# Fitting a minibinder to the helical surface of NatA

How does a small protein hold on to a surface where greasy side chains sit among charged and polar ones? It has to shield the hydrocarbon from water while leaving the polar groups with partners, whether on the binder or in the solvent. That is the problem posed by a mostly helical site on our target, the N-terminal acetyltransferase NatA.

Target sequence: MNIRNARPEDLMNMQHCNLLCLPENYQMKYYFSHGLSWPQLSYVAEDENGKIVGYVLAKMEEGPHNVRHGHITSLAVKRSHRRLGLAQKLVDQACGAMIENFNAKYVSLHVRKSNRAALRLYSNTLNFQISKVEPKYYTDGEDAYTMKRDLTQMADEVRVLQKKARKDMPNE

The 84-residue minibinder meets this site with its fourth strand and its first helix.

Starting binder: MKKIKFDFKDGKIQELKEETDKYTLTLRTEPEPSGNGRYDERLILEIKAKKDKEFSFDLDVKKSQLKRGFEYMLAWGRYKAKRL

Structure prediction before any mutation:
Amino acid sequence: MNIRNARPEDLMNMQHCNLLCLPENYQMKYYFSHGLSWPQLSYVAEDENGKIVGYVLAKMEEGPHNVRHGHITSLAVKRSHRRLGLAQKLVDQACGAMIENFNAKYVSLHVRKSNRAALRLYSNTLNFQISKVEPKYYTDGEDAYTMKRDLTQMADEVRVLQKKARKDMPNE
Amino acid sequence: MKKIKFDFKDGKIQELKEETDKYTLTLRTEPEPSGNGRYDERLILEIKAKKDKEFSFDLDVKKSQLKRGFEYMLAWGRYKAKRL
């Protein structure tokens, strides 16, 4: 199983992993927008044959007080490949990129209030916490939870690793 | 057999055209028409296939996004062309 940055040819297969009920051209403009504006932040999981079995689509947003943060727009893992830790690997890779490329302090997402499996995944496995209820967020009138994960500890770990790398390559 | 043609003006790619026995795919650029500075270029994908089947798609991009936008539109265009 391999996690790598998304490439242009992956977008069609990412769409197949995601069961969004949107017109195809609208979905593709959405995927292209992410890949053009934040090429560093989207990742795919592929099997040993190179088939896409999961993905994360992420972007940057400006939050309150002009604090930049990441946002996970879509996360999907094929049912046949669930319970292998792929969602965690995909999210952690995207979060690392948010820290390294954009100095993100936290990451957010929206999840349907009724989606118990996603709530357990984000809360228990991925260390997100419910931050807010967004009333009637979805077009069918369902509320969303806004969930957030603090990235400051992960950012500190990245900073320590960067300092070690600089000491191992002294300036001449 | 595929025929691929690039058209260059002032050292820049202006159009990519891919012809096969089944379809013609054209990918080209125009200045973004609003002029409001939000985007710089409009990428235009057009596909003409047998039995007058057609598909078109466009995407507005900044100048810095032009190369990657071309790659995305070409991959998407080839996917659509096979399914017309």

Each mutant is compared with the parent sequence, meaning the best design so far, and every replacement is in the binder. All the structures, and all gains, losses and ties in binding, are computational estimates rather than measurements.

## Trp76Arg and Tyr79Asp

What verdict would you give Trp76Arg with Tyr79Asp?

Result: Unfavourable; predicted binding goes down.

On the parent's helix, Trp76 rests against target Met12, Glu24, Met28 and Phe32, while Tyr79 touches target Met12 and hydrogen-bonds to His16. The mutant cannot be placed reliably. Charged groups probably cover this oily patch poorly, though either replacement could be responsible.

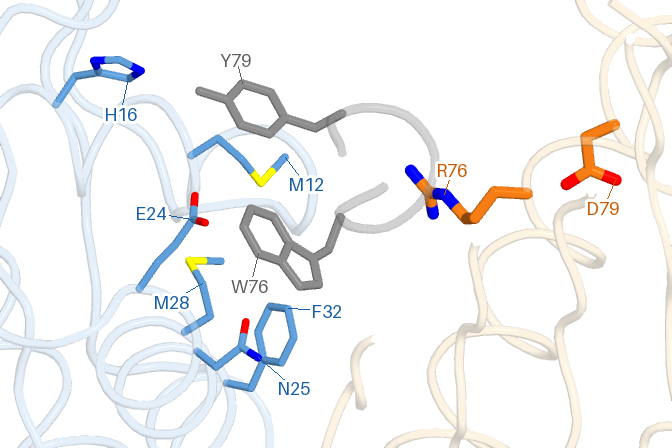
Trp76Arg and Tyr79Asp overlaid on the parent's pose near target Met12, His16 and Phe32, with old side chains gray, new ones orange and target residues blue. Each close-up shows one of several predicted models, with close polar atoms joined by dashes; the text goes by what most predictions agree on, which may be fewer bonds.

## Gln65Phe and Arg68Lys

Would Gln65Phe with Arg68Lys hurt the binder's grip?

Result: Yes, it is predicted to weaken binding.

Both helix residues originally touch target Leu36. Gln65 also hydrogen-bonds to its backbone, and Arg68 reaches target Pro39. Phenylalanine's side chain cannot make that bond, a possible cost, but the mutant's binding geometry is uncertain and the two effects cannot be separated.

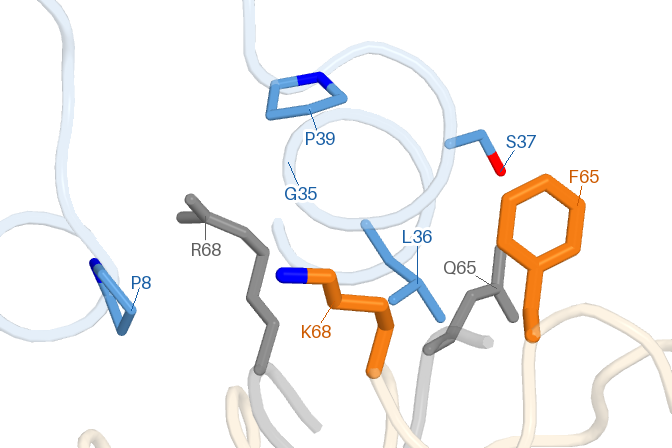
Gln65Phe and Arg68Lys beside target Leu36, Ser37 and Pro39.

## Leu59Tyr and Tyr79Glu

Could Leu59Tyr with Tyr79Glu cost the binder some grip?

Result: No, the modelled grip tightens.

On the strand, Leu59 touches target Phe32 and Leu36. Tyrosine keeps these contacts, extends to target Lys29 and Ser33, and hydrogen-bonds to the Ser33 backbone. On the helix, Glu79 gives up target Met12 and His16 and lies against Glu9. A ring with a polar tip seems well suited to position 59, although the gain belongs to the pair. Both replacements enter the parent sequence.

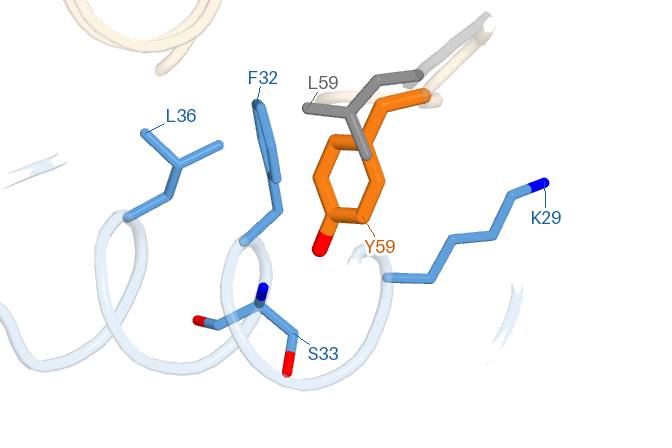
Leu59Tyr among target Lys29, Phe32, Ser33 and Leu36.

## Arg83Lys

Might the Arg83Lys mutant be expected to bind more poorly?

Result: No; predicted binding is similar.

Lysine keeps this helix position's contact with target Met12 but loses arginine's hydrogen bond to target Asn13. Meanwhile, the backbone of binder Asp58 gains a bond to target Lys29, which may compensate. The parent keeps Arg83.

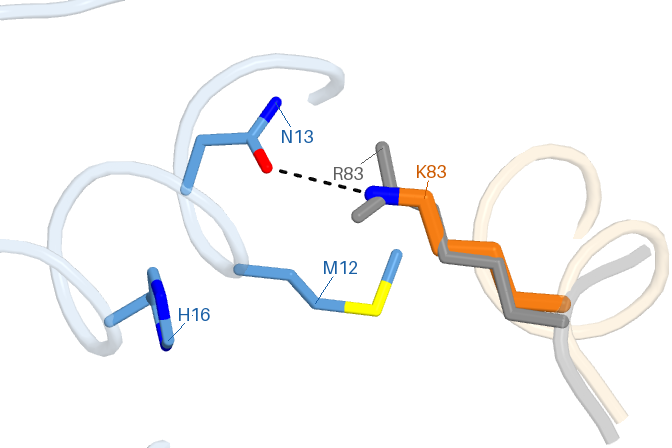
Arg83Lys near target Met12, Asn13 and His16.

## Phe55Lys and Gly69Glu

Is the mutant carrying Phe55Lys and Gly69Glu a stronger binder?

Result: No, it is predicted to be much weaker.

Strand residue Phe55 only grazes target Glu24 and Asn25, and helix residue Gly69 just brushes target Leu36. No dependable arrangement emerges for the mutant. Glutamate may force bulk and charge into a tight space, but the new lysine could also contribute.

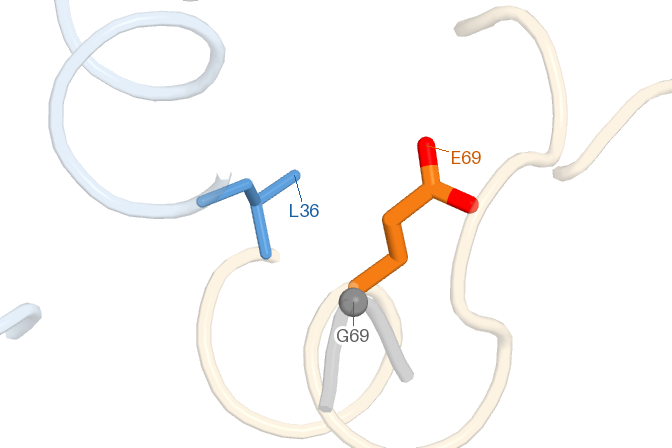
Gly69Glu next to target Leu36.

## Gly69Phe

Does Gly69Phe disrupt association with the target?

Result: Yes, modelled association is severely disrupted.

Here the glycine near target Leu36 changes alone, and again the complex is uncertain. Phenylalanine ordinarily suits a leucine neighbour, so the likely problem is room. A position that makes little contact need not be a vacancy.

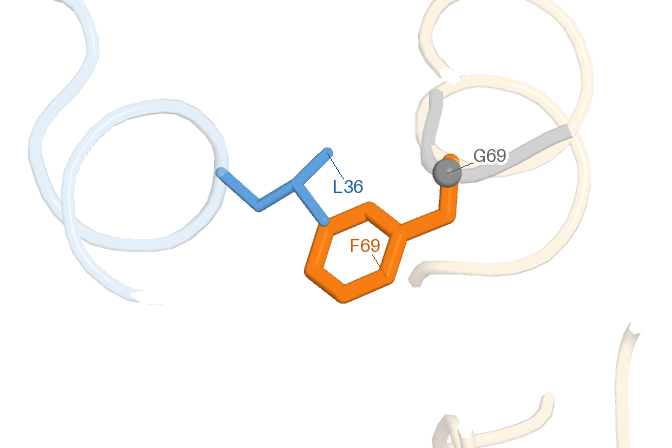
Gly69Phe next to target Leu36.

## Phe57Lys

What is your verdict on Phe57Lys?

Result: Unfavourable; computed binding drops sharply.

From the strand, Phe57 lies against target Asn25, Met28, Lys29 and Phe32. Lysine finds no lasting contact, and neighbouring Asp58 loses its salt bridge to target Lys29. Removing the ring probably uncovers hydrophobic surface while bringing like charges together.

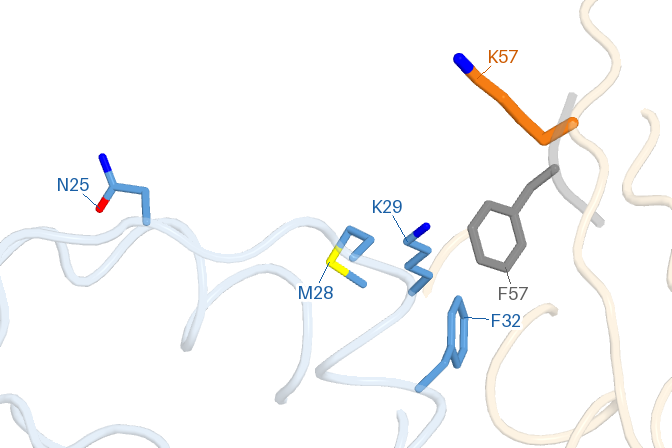
Phe57Lys facing target Asn25, Met28, Lys29 and Phe32.

## Gly69Met and Met73Trp

Would Gly69Met with Met73Trp hurt the binder's hold?

Result: Yes, it is expected to weaken binding greatly.

In the parent's helix, Met73 touches target Phe32 and Gly69 skims target Leu36. Both grow larger, and the mutant has no convincing placement. Crowding would fit the other replacements of Gly69, though tryptophan's own effect remains unknown.

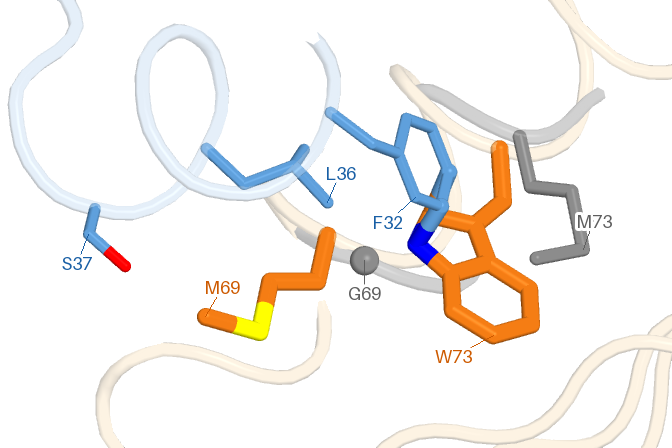
Gly69Met and Met73Trp near target Phe32, Leu36 and Ser37.

## Tyr72Ile

Could Tyr72Ile cost the binder some of its grip?

Result: Yes, the predicted grip loosens.

Tyr72 projects from the helix to meet target Pro8, Leu11, Phe32, Gly35 and Leu36. Isoleucine retains all but Leu11, suggesting that it is oily enough but too short. Elsewhere, binder Asp58 loses its salt bridge, and binder Tyr59 and Arg68 lose hydrogen bonds to the target's backbone.

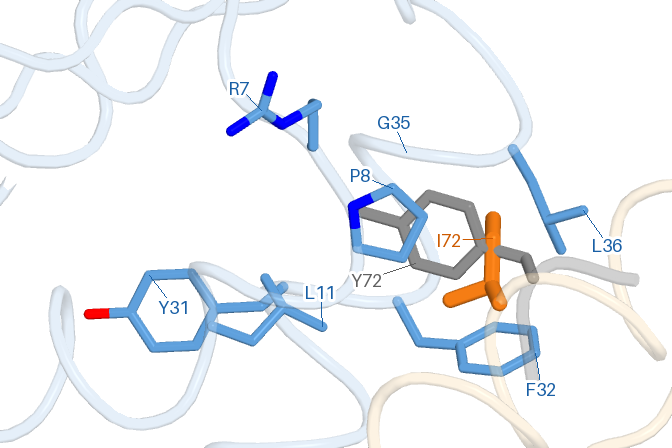
Tyr72Ile among target Pro8, Leu11, Phe32, Gly35 and Leu36.

## Phe57Leu and Tyr59Glu

Might Phe57Leu with Tyr59Glu bind more poorly?

Result: Yes, far poorer binding is expected.

The parent's strand rings both lie against target Lys29 and Phe32, with Tyr59 also bonding to the target's Ser33 backbone. Leucine offers less surface, and glutamate puts charge where a ring sat. Either could matter, but the mutant's position is too uncertain to show its contacts.

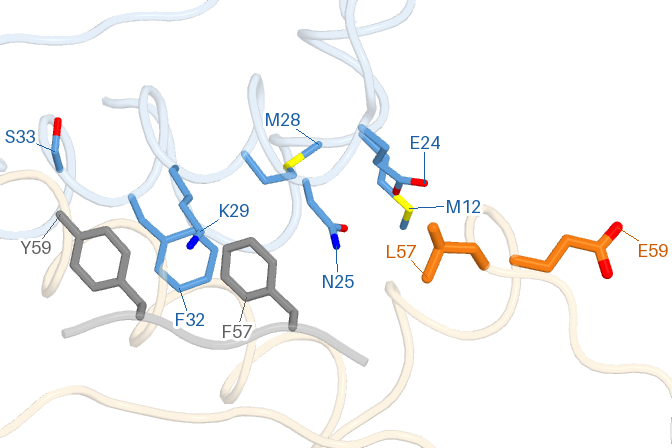
Phe57Leu and Tyr59Glu overlaid on the parent's pose beside target Met28, Lys29, Phe32 and Ser33.

## Glu32Ile

Is the Glu32Ile mutant a stronger binder?

Result: Yes, it is predicted to be stronger.

Binder position 32 lies in a loop, and neither side chain makes sustained contact with the target. The backbone of binder Asp58 gains a hydrogen bond to target Lys29, but that also appears with Arg83Lys, without net benefit. The contacts therefore do not explain the gain. Ile32 joins the parent sequence.

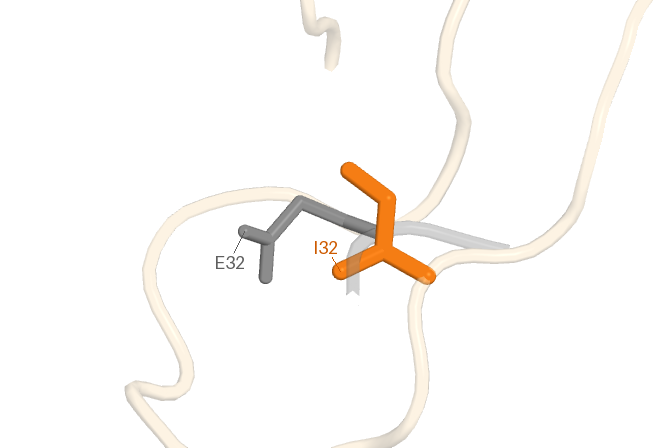
Glu32Ile, with no target residue close enough to be drawn.

## Tyr72Ile alongside Ile32

Does Tyr72Ile disrupt association in this updated parent?

Result: Yes, and this time the predicted loss is large.

Isoleucine again misses target Leu11. Binder Tyr59 loses its hydrogen bond to target Ser33, and binder Asp58 loses its salt bridge and backbone bond to target Lys29. A new salt bridge between binder Lys80 and target Glu24 apparently cannot make up the difference.

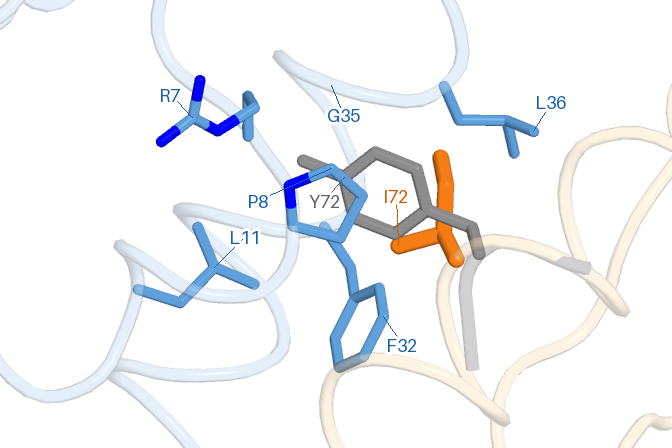
Tyr72Ile surrounded by target Pro8, Leu11, Phe32 and Leu36.

## Tyr72Pro

How would you judge Tyr72Pro for binding?

Result: Very unfavourable; computed binding falls steeply.

Of tyrosine's target partners, proline keeps only Pro8, and the binder shifts on the surface. Proline is short and lacks the backbone NH that a helix uses for hydrogen bonding, so it may distort the helix as well as empty the site.

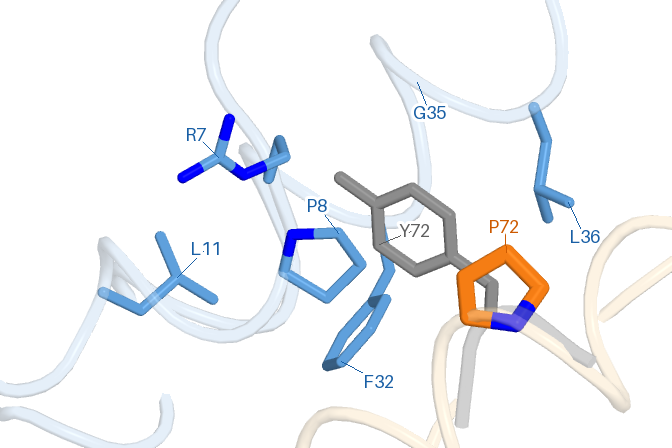
Tyr72Pro near target Pro8, Leu11, Phe32 and Leu36.

## Phe57Asp and Arg83Glu

Would Phe57Asp with Arg83Glu hurt the binder's grip?

Result: Yes, predicted binding is far weaker.

Asp57 forms a salt bridge with target Lys29, but the ring's packing against target Met28 and Phe32 disappears, as does binder Asp58's own bridge. Glu83 scarcely reaches target Met12 and loses the bond to target Asn13. Trading one salt bridge for another probably does little to repay these combined losses.

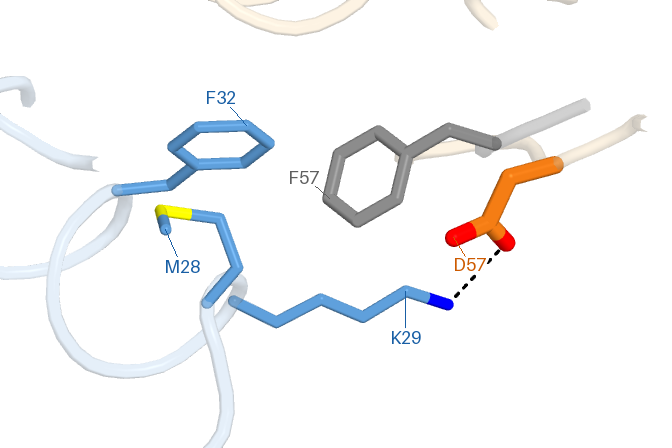
Phe57Asp facing target Met28, Lys29 and Phe32.

## Ser34Asn and Trp76Tyr

Could Ser34Asn with Trp76Tyr cost the binder some hold?

Result: No, its hold is predicted to tighten.

Binder loop position 34 has no persistent target contact before or after. Tyr76 keeps tryptophan's contacts with target Met12, Met28 and Phe32 while releasing Pro8 and Leu11. Hydrogen bonds form from binder Gln65 to target Ser37 and from binder Tyr72 to the target's Gly35 backbone. The smaller ring may let the helix settle better, though its effect is not isolated. Both replacements are carried forward.

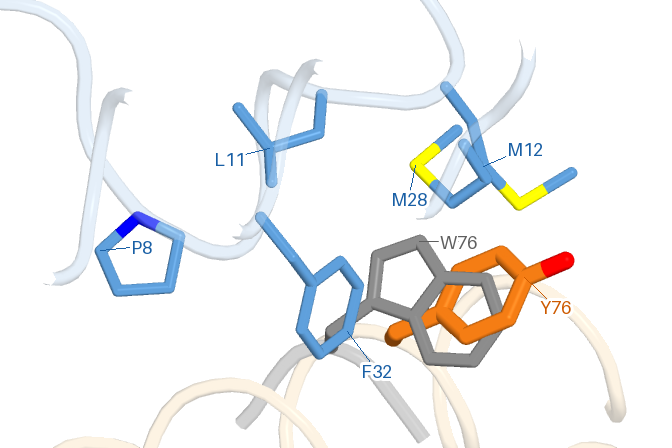
Trp76Tyr among target Pro8, Leu11, Met12, Met28 and Phe32.

## Tyr59Phe and Lys80Pro

Might Tyr59Phe with Lys80Pro bind less well?

Result: Yes, much poorer binding is expected.

Phenylalanine lacks the hydroxyl that tyrosine can offer the target's Ser33 backbone. Proline replaces a lysine resting on target Met12 and may bend the binder's helix. Without a trustworthy model of the complex, either explanation remains possible.

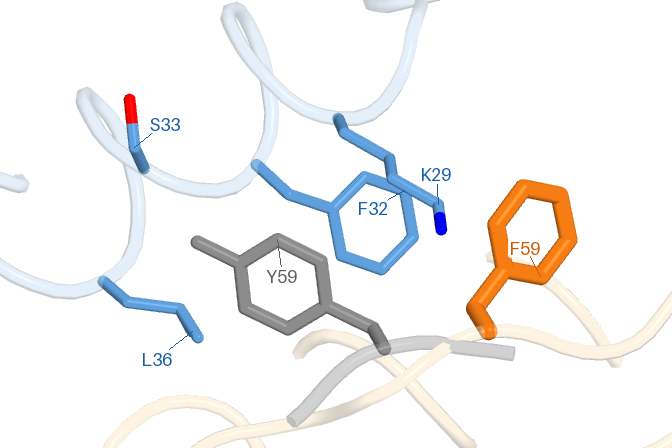
Tyr59Phe overlaid on the parent's pose beside target Lys29, Phe32, Ser33 and Leu36.

## Tyr72Ile and Tyr76Trp

Does combining Tyr72Ile with Tyr76Trp make a stronger binder?

Result: No, it is computed to be far weaker.

Ile72 loses target Leu11 and the hydrogen bond to target Gly35. Trp76 picks up Leu11 but leaves target Phe32, and binder Asp58, Tyr59 and Gln65 all lose hydrogen bonds. Reaching Leu11 from elsewhere seems no substitute for Tyr72, although both replacements may contribute.

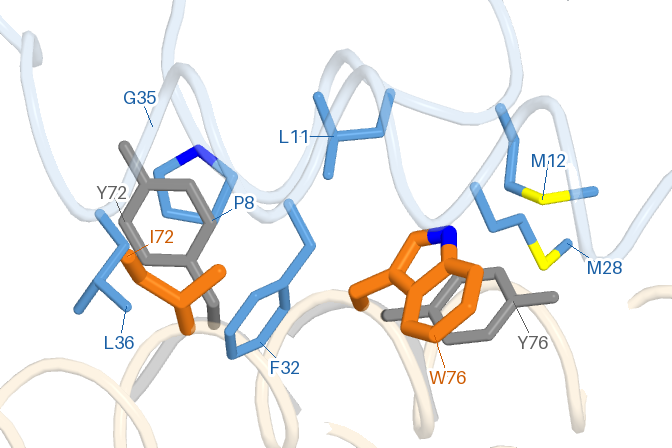
Tyr72Ile and Tyr76Trp near target Leu11, Met12, Met28, Phe32 and Gly35.

## Phe6Ile and Thr29Ser

Do Phe6Ile and Thr29Ser disrupt association with the target?

Result: Yes, predicted association suffers badly.

Binder positions 6, in a loop, and 29, in the second strand, have no stable target contact in either form. Binder Tyr59 loses its bond to target Ser33, while Gln65 gains contact with target Leu36. These shifts hardly explain so large a loss; altered packing within the binder is one possibility.

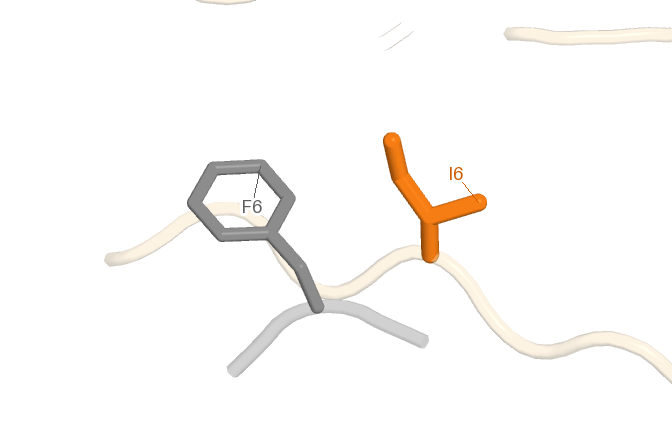
Phe6Ile, with no target residue near enough to show.

## What this surface asks of a binder

The best design carries Glu32Ile, Ser34Asn, Leu59Tyr, Trp76Tyr and Tyr79Glu. It is predicted to bind far better than the starting design, and its interface is modelled with confidence.

Final binder: MKKIKFDFKDGKIQELKEETDKYTLTLRTEPIPNGNGRYDERLILEIKAKKDKEFSFDYDVKKSQLKRGFEYMLAYGREKAKRL

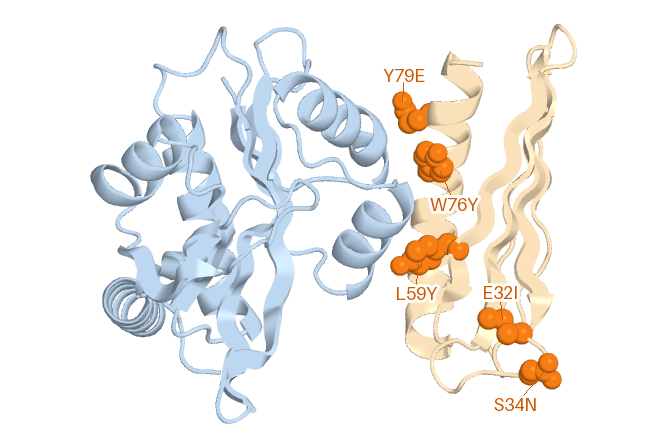
The whole final complex, with the target pale blue, the binder pale orange and side chains that differ from the start as orange spheres.

The predictions favour aromatic rings gathered around target Phe32. On the binder's strand, Phe57 also covers target Met28 and Lys29, while Tyr59 bonds to the target's Ser33 backbone. On the helix, Tyr72 reaches target Leu11 and bonds to the Gly35 backbone, and Tyr76 covers target Met12 and Met28. Tyrosine appears to suit positions 59 and 72 because it supplies both a broad face and a hydrogen-bonding tip.

Polar residues border this core in the favoured model: binder Asp58 pairs with target Lys29, Gln65 with target Ser37, and Arg68 with the target's Leu36 backbone. At binder position 83, arginine and lysine serve about equally well.

The predictions argue against charge at binder position 57, isoleucine or proline at 72, and bulk in place of Gly69. Paired replacements also cast doubt on charge at 59 or 76 and proline at 80. Residues away from the interface deserve care too, since changing them can move predicted binding in either direction.